Notes on an antibody Fv against a bacterial endonuclease

The target was an endonuclease from the Bacteroidota/Chlorobiota group, possibly one domain of a longer protein. The binder was an antibody Fv made of a VH and a VL chain, and residues are numbered sequentially along each chain. All gains, losses and ties described here, like the structures themselves, are computed estimates, not measurements.

Target sequence: MFQVYALYSPRFDEIYIGYSTNAKKRLASHNNERNKSYTKRYRPWKIVFTEEFDTRSEAMRRERELKTAKGREYVWSKVKEMFG

Starting design: VH: DVQLQESGPSLVKPSQTLSLTCSVTGDSIRNYGWSWIRKFPGNRLEYMGYVSRVGFTIYNPSLKSRISITRDTSKNQYYLDLNSVTTEDTATYYCANLALDYWGQGTLVTVSA VL: DIVLTQSPATLSVTPGNSVSLSCRASQSIGDFLHWYQQKSHESPRLLIKFASELESGIPSRFSGSGSGTDFTLSINSVETEDFGMYFCQQALSLLATFGGGTKLEIK

Co-folded model of the target and the binder:
Amino acid sequence: MFQVYALYSPRFDEIYIGYSTNAKKRLASHNNERNKSYTKRYRPWKIVFTEEFDTRSEAMRRERELKTAKGREYVWSKVKEMFG
Amino acid sequence: DVQLQESGPSLVKPSQTLSLTCSVTGDSIRNYGWSWIRKFPGNRLEYMGYVSRVGFTIYNPSLKSRISITRDTSKNQYYLDLNSVTTEDTATYYCANLALDYWGQGTLVTVSA
Amino acid sequence: DIVLTQSPATLSVTPGNSVSLSCRASQSIGDFLHWYQQKSHESPRLLIKFASELESGIPSRFSGSGSGTDFTLSINSVETEDFGMYFCQQALSLLATFGGGTKLEIK
Repeated sequence: MFQVYALYSPRFDEIYIGYSTNAKKRLASHNNERNKSYTKRYRPWKIVFTEEFDTRSEAMRRERELKTAKGREYVWSKVKEMFG
Repeated sequence: DVQLQESGPSLVKPSQTLSLTCSVTGDSIRNYGWSWIRKFPGNRLEYMGYVSRVGFTIYNPSLKSRISITRDTSKNQYYLDLNSVTTEDTATYYCANLALDYWGQGTLVTVSA
Repeated sequence: DIVLTQSPATLSVTPGNSVSLSCRASQSIGDFLHWYQQKSHESPRLLIKFASELESGIPSRFSGSGSGTDFTLSINSVETEDFGMYFCQQALSLLATFGGGTKLEIK
């Protein structure tokens, strides 16, 4: 089971799209003070939504789709629904 | 370099609407979220709210019935409207980016009869 | 709501001495605490982000420590330019909140 997830940073008004086998554990990693990736500077992140897939290939395809201009519009519409 | 500057009246009468403009230079306001903050006499800071890059707003609950933050991306400006002001709204008003690392110079608004 | 309590309200110091300013949160906020300086007639200036990360361009005599609920801003060998207001700000919530400030003044 693979999850595609979208995150929102309220303090920077930023989104992040990724995939993993455990989106909740990945969120905790993004928010950890020992995070060494670029997502550290935008902490704290909040999950906007997750989508589940049976295979890695399906999750990777969906992640790429969400990272397109149209996909990012969809993510932002979900941010607006959740926080607006 | 991003620069912010507040403009608007320095004196507003009770019950009127306080209206301020923040002019932004150095980048497009559509790329970021933008905030209003005020400092009361006695040095208390209050975060008032923000407008997101996609236009939704989040307001301090203490102000939500009175506050409106809007923007005009063609002018690279965003605005504060605070309705039904009282003398308790006398403060220095700041615009800032959402991360609060770029601030305008501040503008003192006095609410007085 | 997260309440930040700063102490002392006023701190008098002779230049050259070192000081520590306290900020306490009403609930754990991890390392999501920033420090600002505001001198007379100026805008707030970010000093420290995430409790301990010195902002670019800020003198190394400033440092931050703490996590959870108790946070400290330290100034080693205070200079005359350091006098003014100091605010802590929590960065965990959707909306920022600020402490009541500590005024650092010349003794």

In the model of the starting design, VH lay across the target's Tyr8, the Asp13/Glu14 strand and the helix carrying Trp76, Val79 and Lys80. Its CDR-H2 did most of the work: Tyr50 hydrogen-bonded to Tyr8, Arg53 formed salt bridges with Asp13 and Glu14, and Phe56 lay against Val79, Lys80 and Gly84. In CDR-H3, Leu98 covered Arg11, Phe12 and Asp13. VL held the other side, with Asp31 in a salt bridge to Arg43 and Leu94 against Pro10 and Phe83. This design was the first template.

The first mutant carried VH Gly33→Phe/Arg53→His. It was predicted to be strongly damaging, so the template stayed. Gly33, in CDR-H1, had only grazed target Asp13, while Arg53 had bonded to Asp13 through both backbone and side chain, besides its salt bridges. The model could not place either new residue reliably. Histidine is a weaker positive charge than arginine, which may have mattered beside two acids, but the pair cannot be separated.

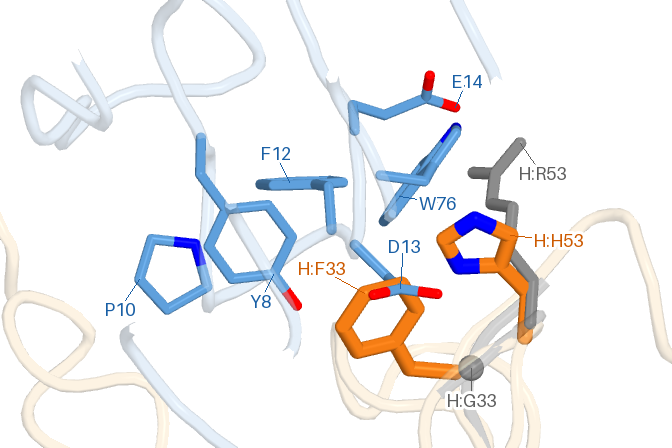
VH Gly33→Phe and Arg53→His, with the old side chains in gray, the new ones in orange and target residues Asp13, Glu14 and Trp76 among those in blue, laid onto the earlier design's pose. Each close-up shows one of several predicted models, with close polar atoms joined by dashes; the discussion ignores those that don't recur across predictions.

Next came VH Arg53→Gly/Phe56→Tyr. Predicted affinity decreased sharply, and the template was kept. Glycine has no side chain to offer Asp13 or Glu14, a likely part of the trouble. Tyr56 would have kept an aromatic ring near the target's helix while adding a hydroxyl, but neither residue settled into a dependable position, so its share is unknown.

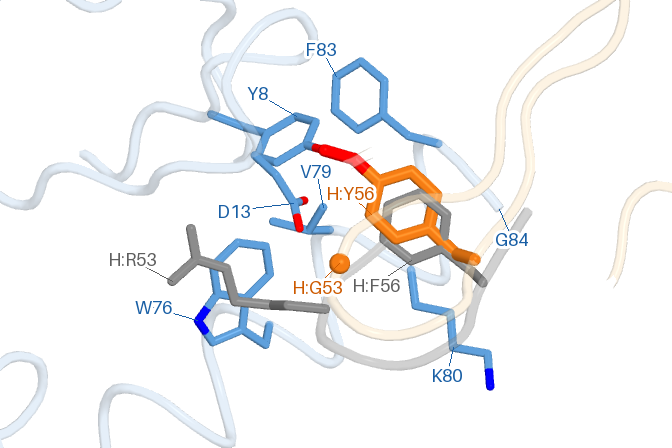
VH Arg53→Gly and Phe56→Tyr, shown near target residues Asp13, Trp76, Val79 and Lys80.

Another mutant combined VH Arg53→Leu with VL Leu92→Ile. It was much less likely to bind, by the model, and was dropped. Leucine has bulk but no charge, so it could not replace the salt bridges to target Asp13 and Glu14, a plausible cause of the loss. VL Leu92, in CDR-L3, had rested on Pro44, and isoleucine is a close relative. Both new side chains lacked a trustworthy placement.

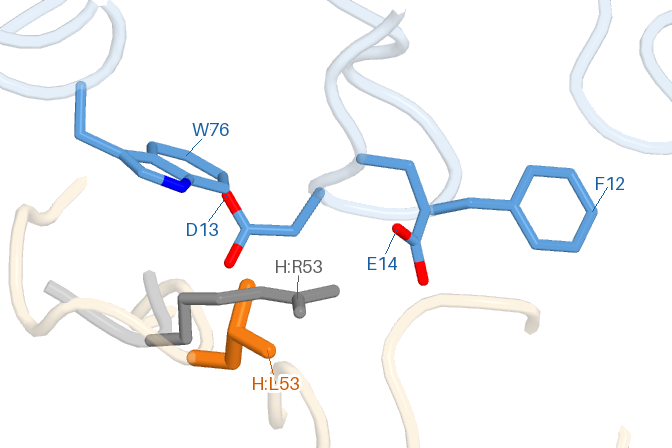
VH Arg53→Leu laid onto the earlier design's pose, with target residues Asp13, Glu14 and Trp76.

VH Arg53→Lys was then paired with VL Leu94→Val. This mutant was predicted to be advantageous and became the template. Lys53 kept both hydrogen bonds to Asp13, the salt bridge to Glu14 and the contact with Trp76, though it gave up the salt bridge to Asp13. Val94 still touched Pro10 and Phe83. VH Ser52 gained a hydrogen bond to Asp13, and the VL Leu92 backbone gained one to Lys46. Retaining a full positive charge at 53 probably helped; whether Val94 contributed is unclear.

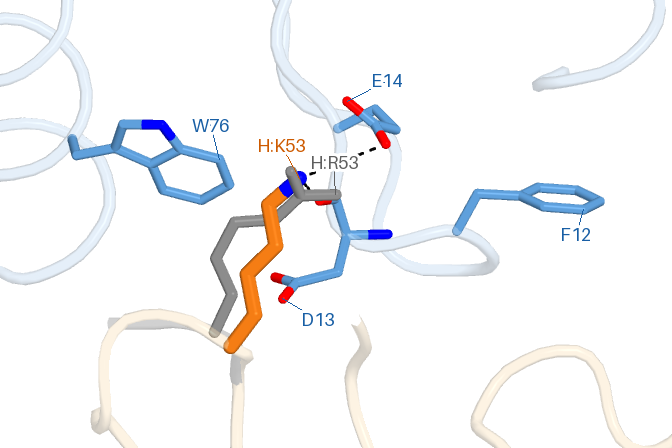
VH Arg53→Lys facing target residues Asp13, Glu14 and Trp76.

The following mutant had VH Ser52→Gln and VL Leu95→Asp. The pair was expected to hurt badly, and the template did not change. Ser52 had been hydrogen-bonded to target Asp13, and VL Leu95 had only brushed Arg11. Neither replacement could be positioned with any certainty. Glutamine is also polar but longer, so size may have been the problem at 52, though the buried or exposed fate of Asp95 is equally unknown.

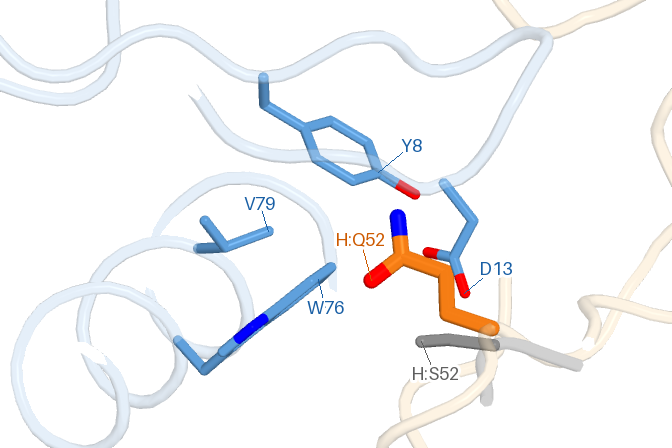
VH Ser52→Gln laid onto the earlier design's pose, near target residues Tyr8, Asp13 and Trp76.

VH Phe56→Leu was joined with VL Asp31→Gly. Together they were predicted to destabilize the complex severely, and the template held. Phe56 had covered Tyr8, Trp76, Val79 and Lys80; Leu56 reached only Lys80. Gly31 made no lasting contact, ending the salt bridge to Arg43, although it also removed a negative charge near target Glu33. The Ser52 hydrogen bond to Asp13 went too. Lost aromatic surface and lost charge pairing both fit the result, and their shares are unresolved.

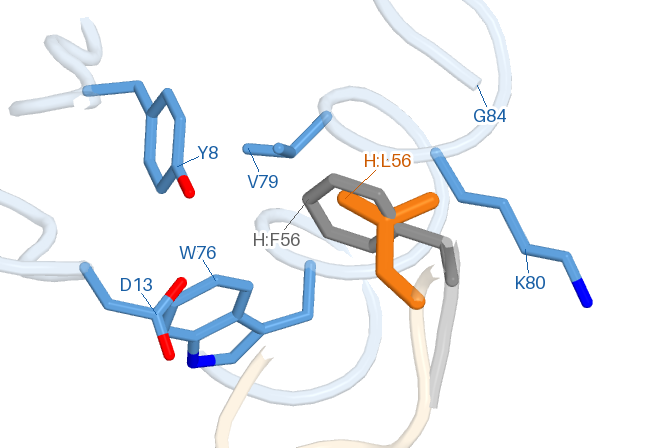
VH Phe56→Leu, with target residues Tyr8, Trp76, Val79 and Lys80.

Position 52 was changed again in a mutant with VH Ser52→Glu/VL Leu92→Ala. Predicted affinity decreased by a wide margin, leaving the template as it was. Glutamate would bring a negative charge towards target Asp13, itself negative, so repulsion is a reasonable inference. Alanine at VL 92 is smaller than the leucine that had touched Pro44. The model gave no firm location for either.

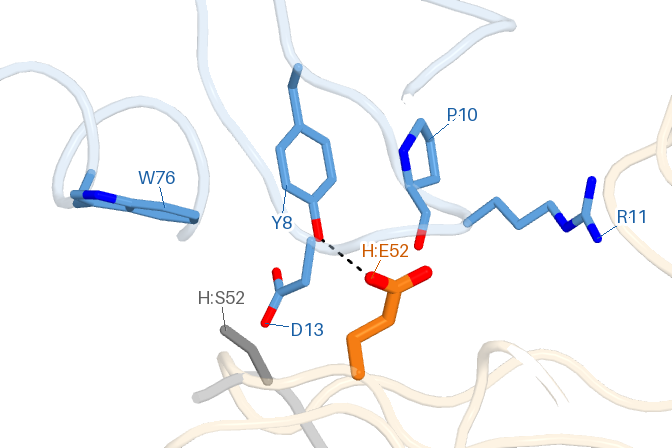
VH Ser52→Glu, with target residues Asp13, Arg11 and Trp76.

A mutant with VH Tyr32→Asp/VL Ala96→Pro followed. The two swaps were predicted to be tolerated, with affinity about level, so the template was retained. Tyr32 had scarcely met target Asp13, and Asp32 made no stable contact. Pro96 lay against Arg11, where Ala96 had hardly reached it, and VH Lys53 added packing against Asp13. These modest changes came with no clear net benefit.

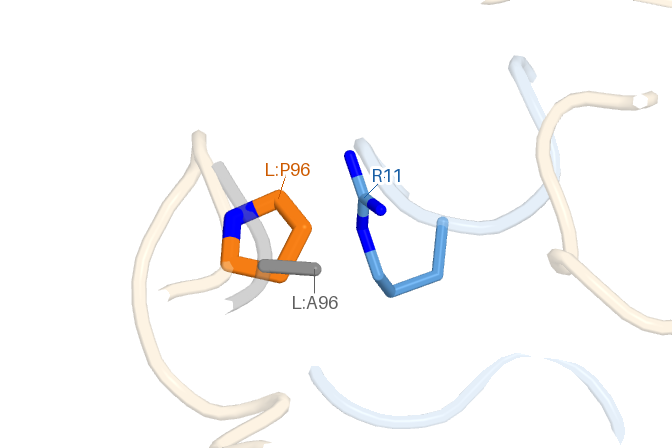
VL Ala96→Pro beside target residue Arg11.

Two VH loops changed in the mutant Val54→Met/Leu98→Asn. By the model it was more likely to bind, and it became the template. Met54 kept the contact with target Trp76. Asn98 gave up packing on Phe12 and Asp13, but its side chain hydrogen-bonded to the backbone of Pro10 while its own backbone bonded to Arg11. A polar side chain probably suited that exposed stretch of backbone, though Met54 may share the credit.

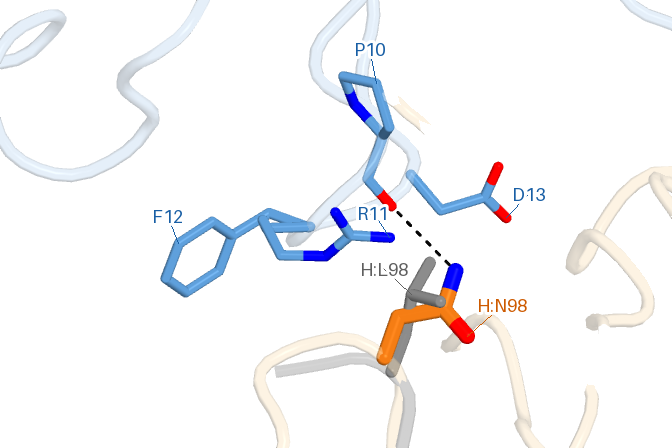
VH Leu98→Asn, with target residues Pro10, Arg11, Phe12 and Asp13.

VH Ile58→Val was combined with VL Ala96→Pro, the latter now on a different template. The combination was predicted to stabilize the complex and was carried forward. Val58 only skimmed target Phe83, where Ile58 had packed, while Pro96 again lay on Arg11. The added Arg11 contact may have helped, but the smaller residue at 58 changed at the same time.

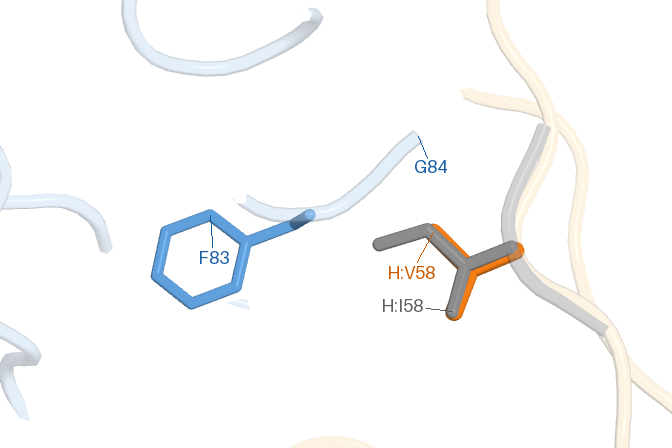
VH Ile58→Val near target residues Phe83 and Gly84.

The next mutant carried VH Tyr50→Gly and VL Pro96→Val. It was expected to hurt greatly, so the template remained. Gly50 lost the hydrogen bond to target Tyr8, and Val96 merely grazed Arg11. Hydrogen bonds from VH Ser52 and the Lys53 backbone to Asp13 disappeared as well; Asn98 exchanged its bond to the Pro10 backbone for one to Asp13. Removing the whole tyrosine side chain is a likely contributor to so broad a loss.

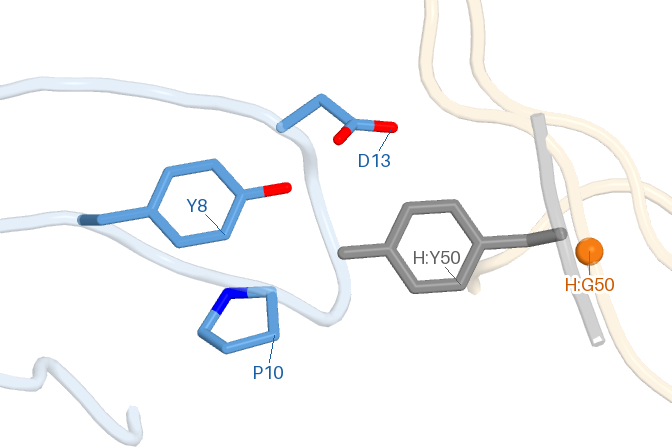
VH Tyr50→Gly, with target residues Tyr8, Pro10 and Asp13.

VH Phe56→Trp was tried with VL Val94→Ile. Predicted affinity decreased, and the pair was not kept. Trp56 touched more of the target than Phe56 had, adding Tyr8 and Gly84 to Trp76, Val79 and Lys80. Ile94 lost contact with Lys46 but kept Pro10, Phe83 and the backbone hydrogen bond to Arg11. The contacts do not explain the decline.

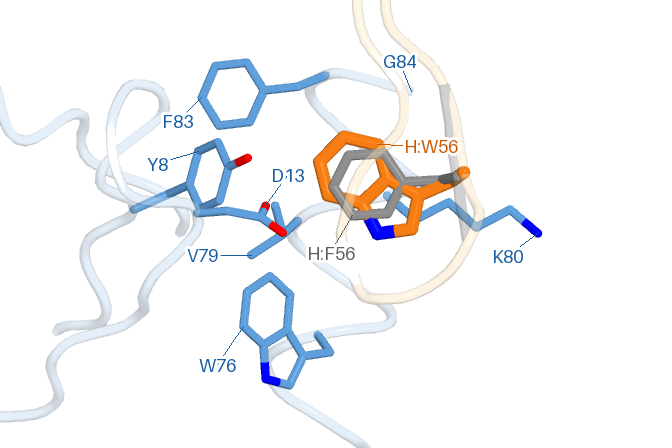
VH Phe56→Trp among target residues Tyr8, Trp76, Val79, Lys80 and Gly84.

VH Ser52→Gln returned, this time with VL Ala91→Phe. The mutant was predicted to be highly damaging, and the template stood. Gln52 packed on target Asp13 and Trp76 but lost serine's hydrogen bond to Asp13. Phe91 gained packing on Arg11 and Pro44, and new hydrogen bonds appeared from the VH Gly33 backbone to Asp13 and from VH Tyr47 to Arg11, while the VL Ser93 backbone lost its bond to Arg11. The longer side chain at 52 may simply have fitted less well.

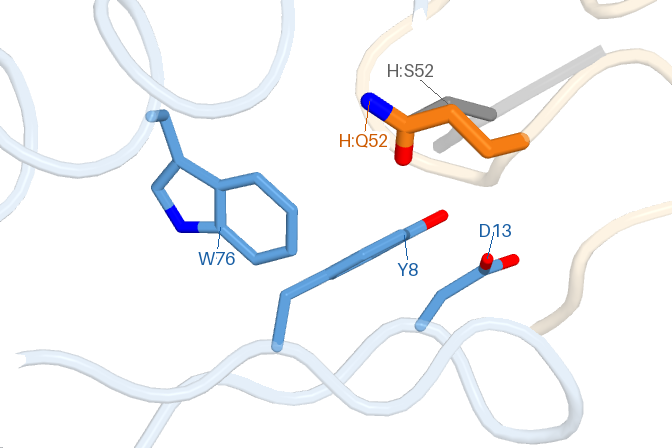
VH Ser52→Gln, with target residues Tyr8, Asp13 and Trp76.

VH Val58→Ile, a reversal, was combined with VL Phe32→Tyr. This was less likely to bind, by the model, and was set aside. Ile58 recovered its packing on target Phe83, and Tyr32 hydrogen-bonded to the backbone of Asn31 while staying against Arg43 and Pro44. On contacts alone the mutant looked no poorer, so the reason for the drop is not apparent.

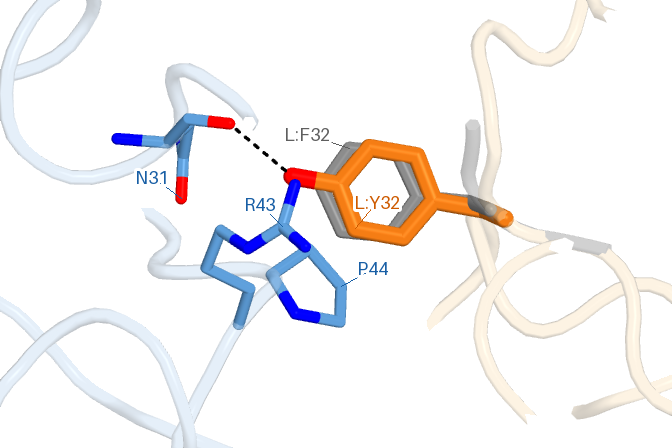
VL Phe32→Tyr, with target residues Asn31, Arg43 and Pro44.

Another pair was VH Asn98→Ala/VL Leu92→Phe. It was predicted to be damaging, though not drastically, and the template was unchanged. Ala98 kept its backbone hydrogen bond and packing at target Arg11 but lost the side-chain bond to the Pro10 backbone. Phe92 kept the backbone bond to Lys46. The missing polar group at 98 is the clearest difference, although Phe92's added bulk cannot be excluded.

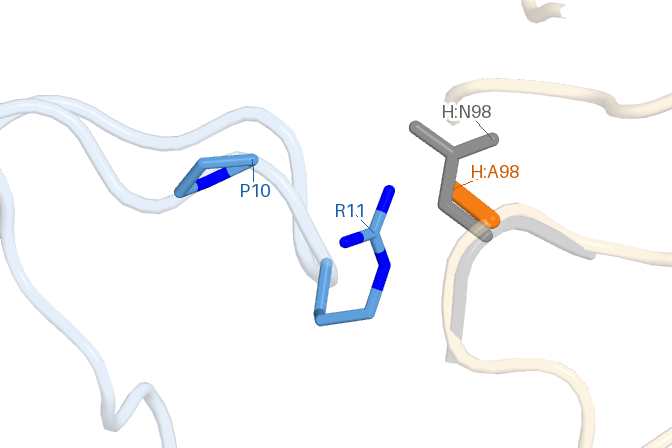
VH Asn98→Ala beside target residues Pro10 and Arg11.

A mutant with VH Met54→Tyr/Asn98→Tyr put two aromatic residues into VH. It was predicted to destabilize the complex strongly, and the template was not replaced. Tyr54 still packed on target Trp76. Tyr98 covered Arg11 and Phe12 but lost both of asparagine's hydrogen bonds, and the backbones of VH Ala99 and VL Ser93 lost theirs to Arg11. VH Phe56 gained a contact with Tyr8. Tyrosine's bulk at 98 may have disturbed this network.

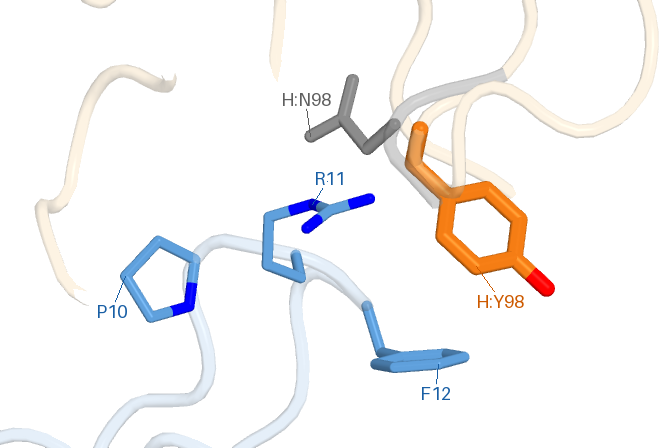
VH Asn98→Tyr, with target residues Pro10, Arg11 and Phe12.

That was the last mutant, so the best design overall was the template formed with VH Val58 and VL Pro96. It differs from the start by VH Arg53→Lys/Val54→Met/Ile58→Val/Leu98→Asn and VL Leu94→Val/Ala96→Pro, and is predicted to bind far better than the start.

Final design: VH: DVQLQESGPSLVKPSQTLSLTCSVTGDSIRNYGWSWIRKFPGNRLEYMGYVSKMGFTVYNPSLKSRISITRDTSKNQYYLDLNSVTTEDTATYYCANNALDYWGQGTLVTVSA VL: DIVLTQSPATLSVTPGNSVSLSCRASQSIGDFLHWYQQKSHESPRLLIKFASELESGIPSRFSGSGSGTDFTLSINSVETEDFGMYFCQQALSVLPTFGGGTKLEIK

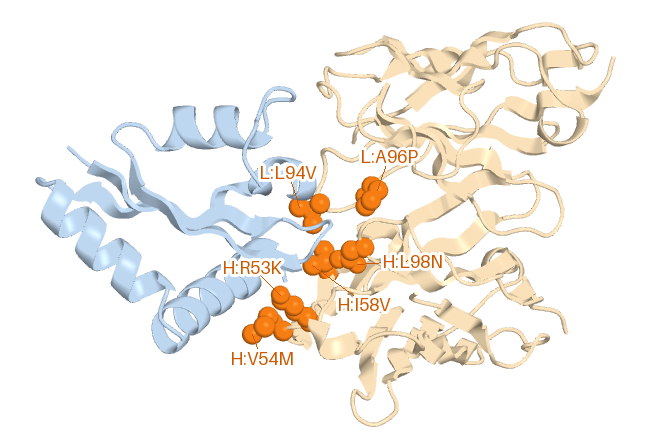
The whole final complex, with the target in pale blue, the binder in pale orange and the side chains that differ from the start as orange spheres.

The predictions favor a binder whose CDR-H2 meets the target's acidic strand with a positive charge. At VH 53, lysine was in an improved design, while histidine, glycine and leucine all appeared in much poorer ones. Beside it, VH 52 seems to want a small polar serine that can hydrogen-bond to Asp13; glutamine failed in two different pairings and glutamate in one. VH 50 favors tyrosine for its bond to Tyr8, and VH 56 favors phenylalanine against Trp76, Val79 and Lys80, since leucine, tyrosine and tryptophan all came with losses. At VH 98, asparagine, which can reach the Pro10 backbone, looks preferable to alanine or tyrosine. Methionine at VH 54 and valine at VH 58 belong to the best design, but their own effects were never isolated. On VL, the modelled interface relies on Asp31 pairing with Arg43, on Phe32 and Phe50 against Arg43, on compact valine at 94, and on proline at 96 against Arg11; here too, every test was part of a pair. What to avoid, on this evidence, is losing the positive charge at VH 53, lengthening VH 52, or adding bulk merely to gain contact: several mutants touched more of the target and were still predicted to bind less well.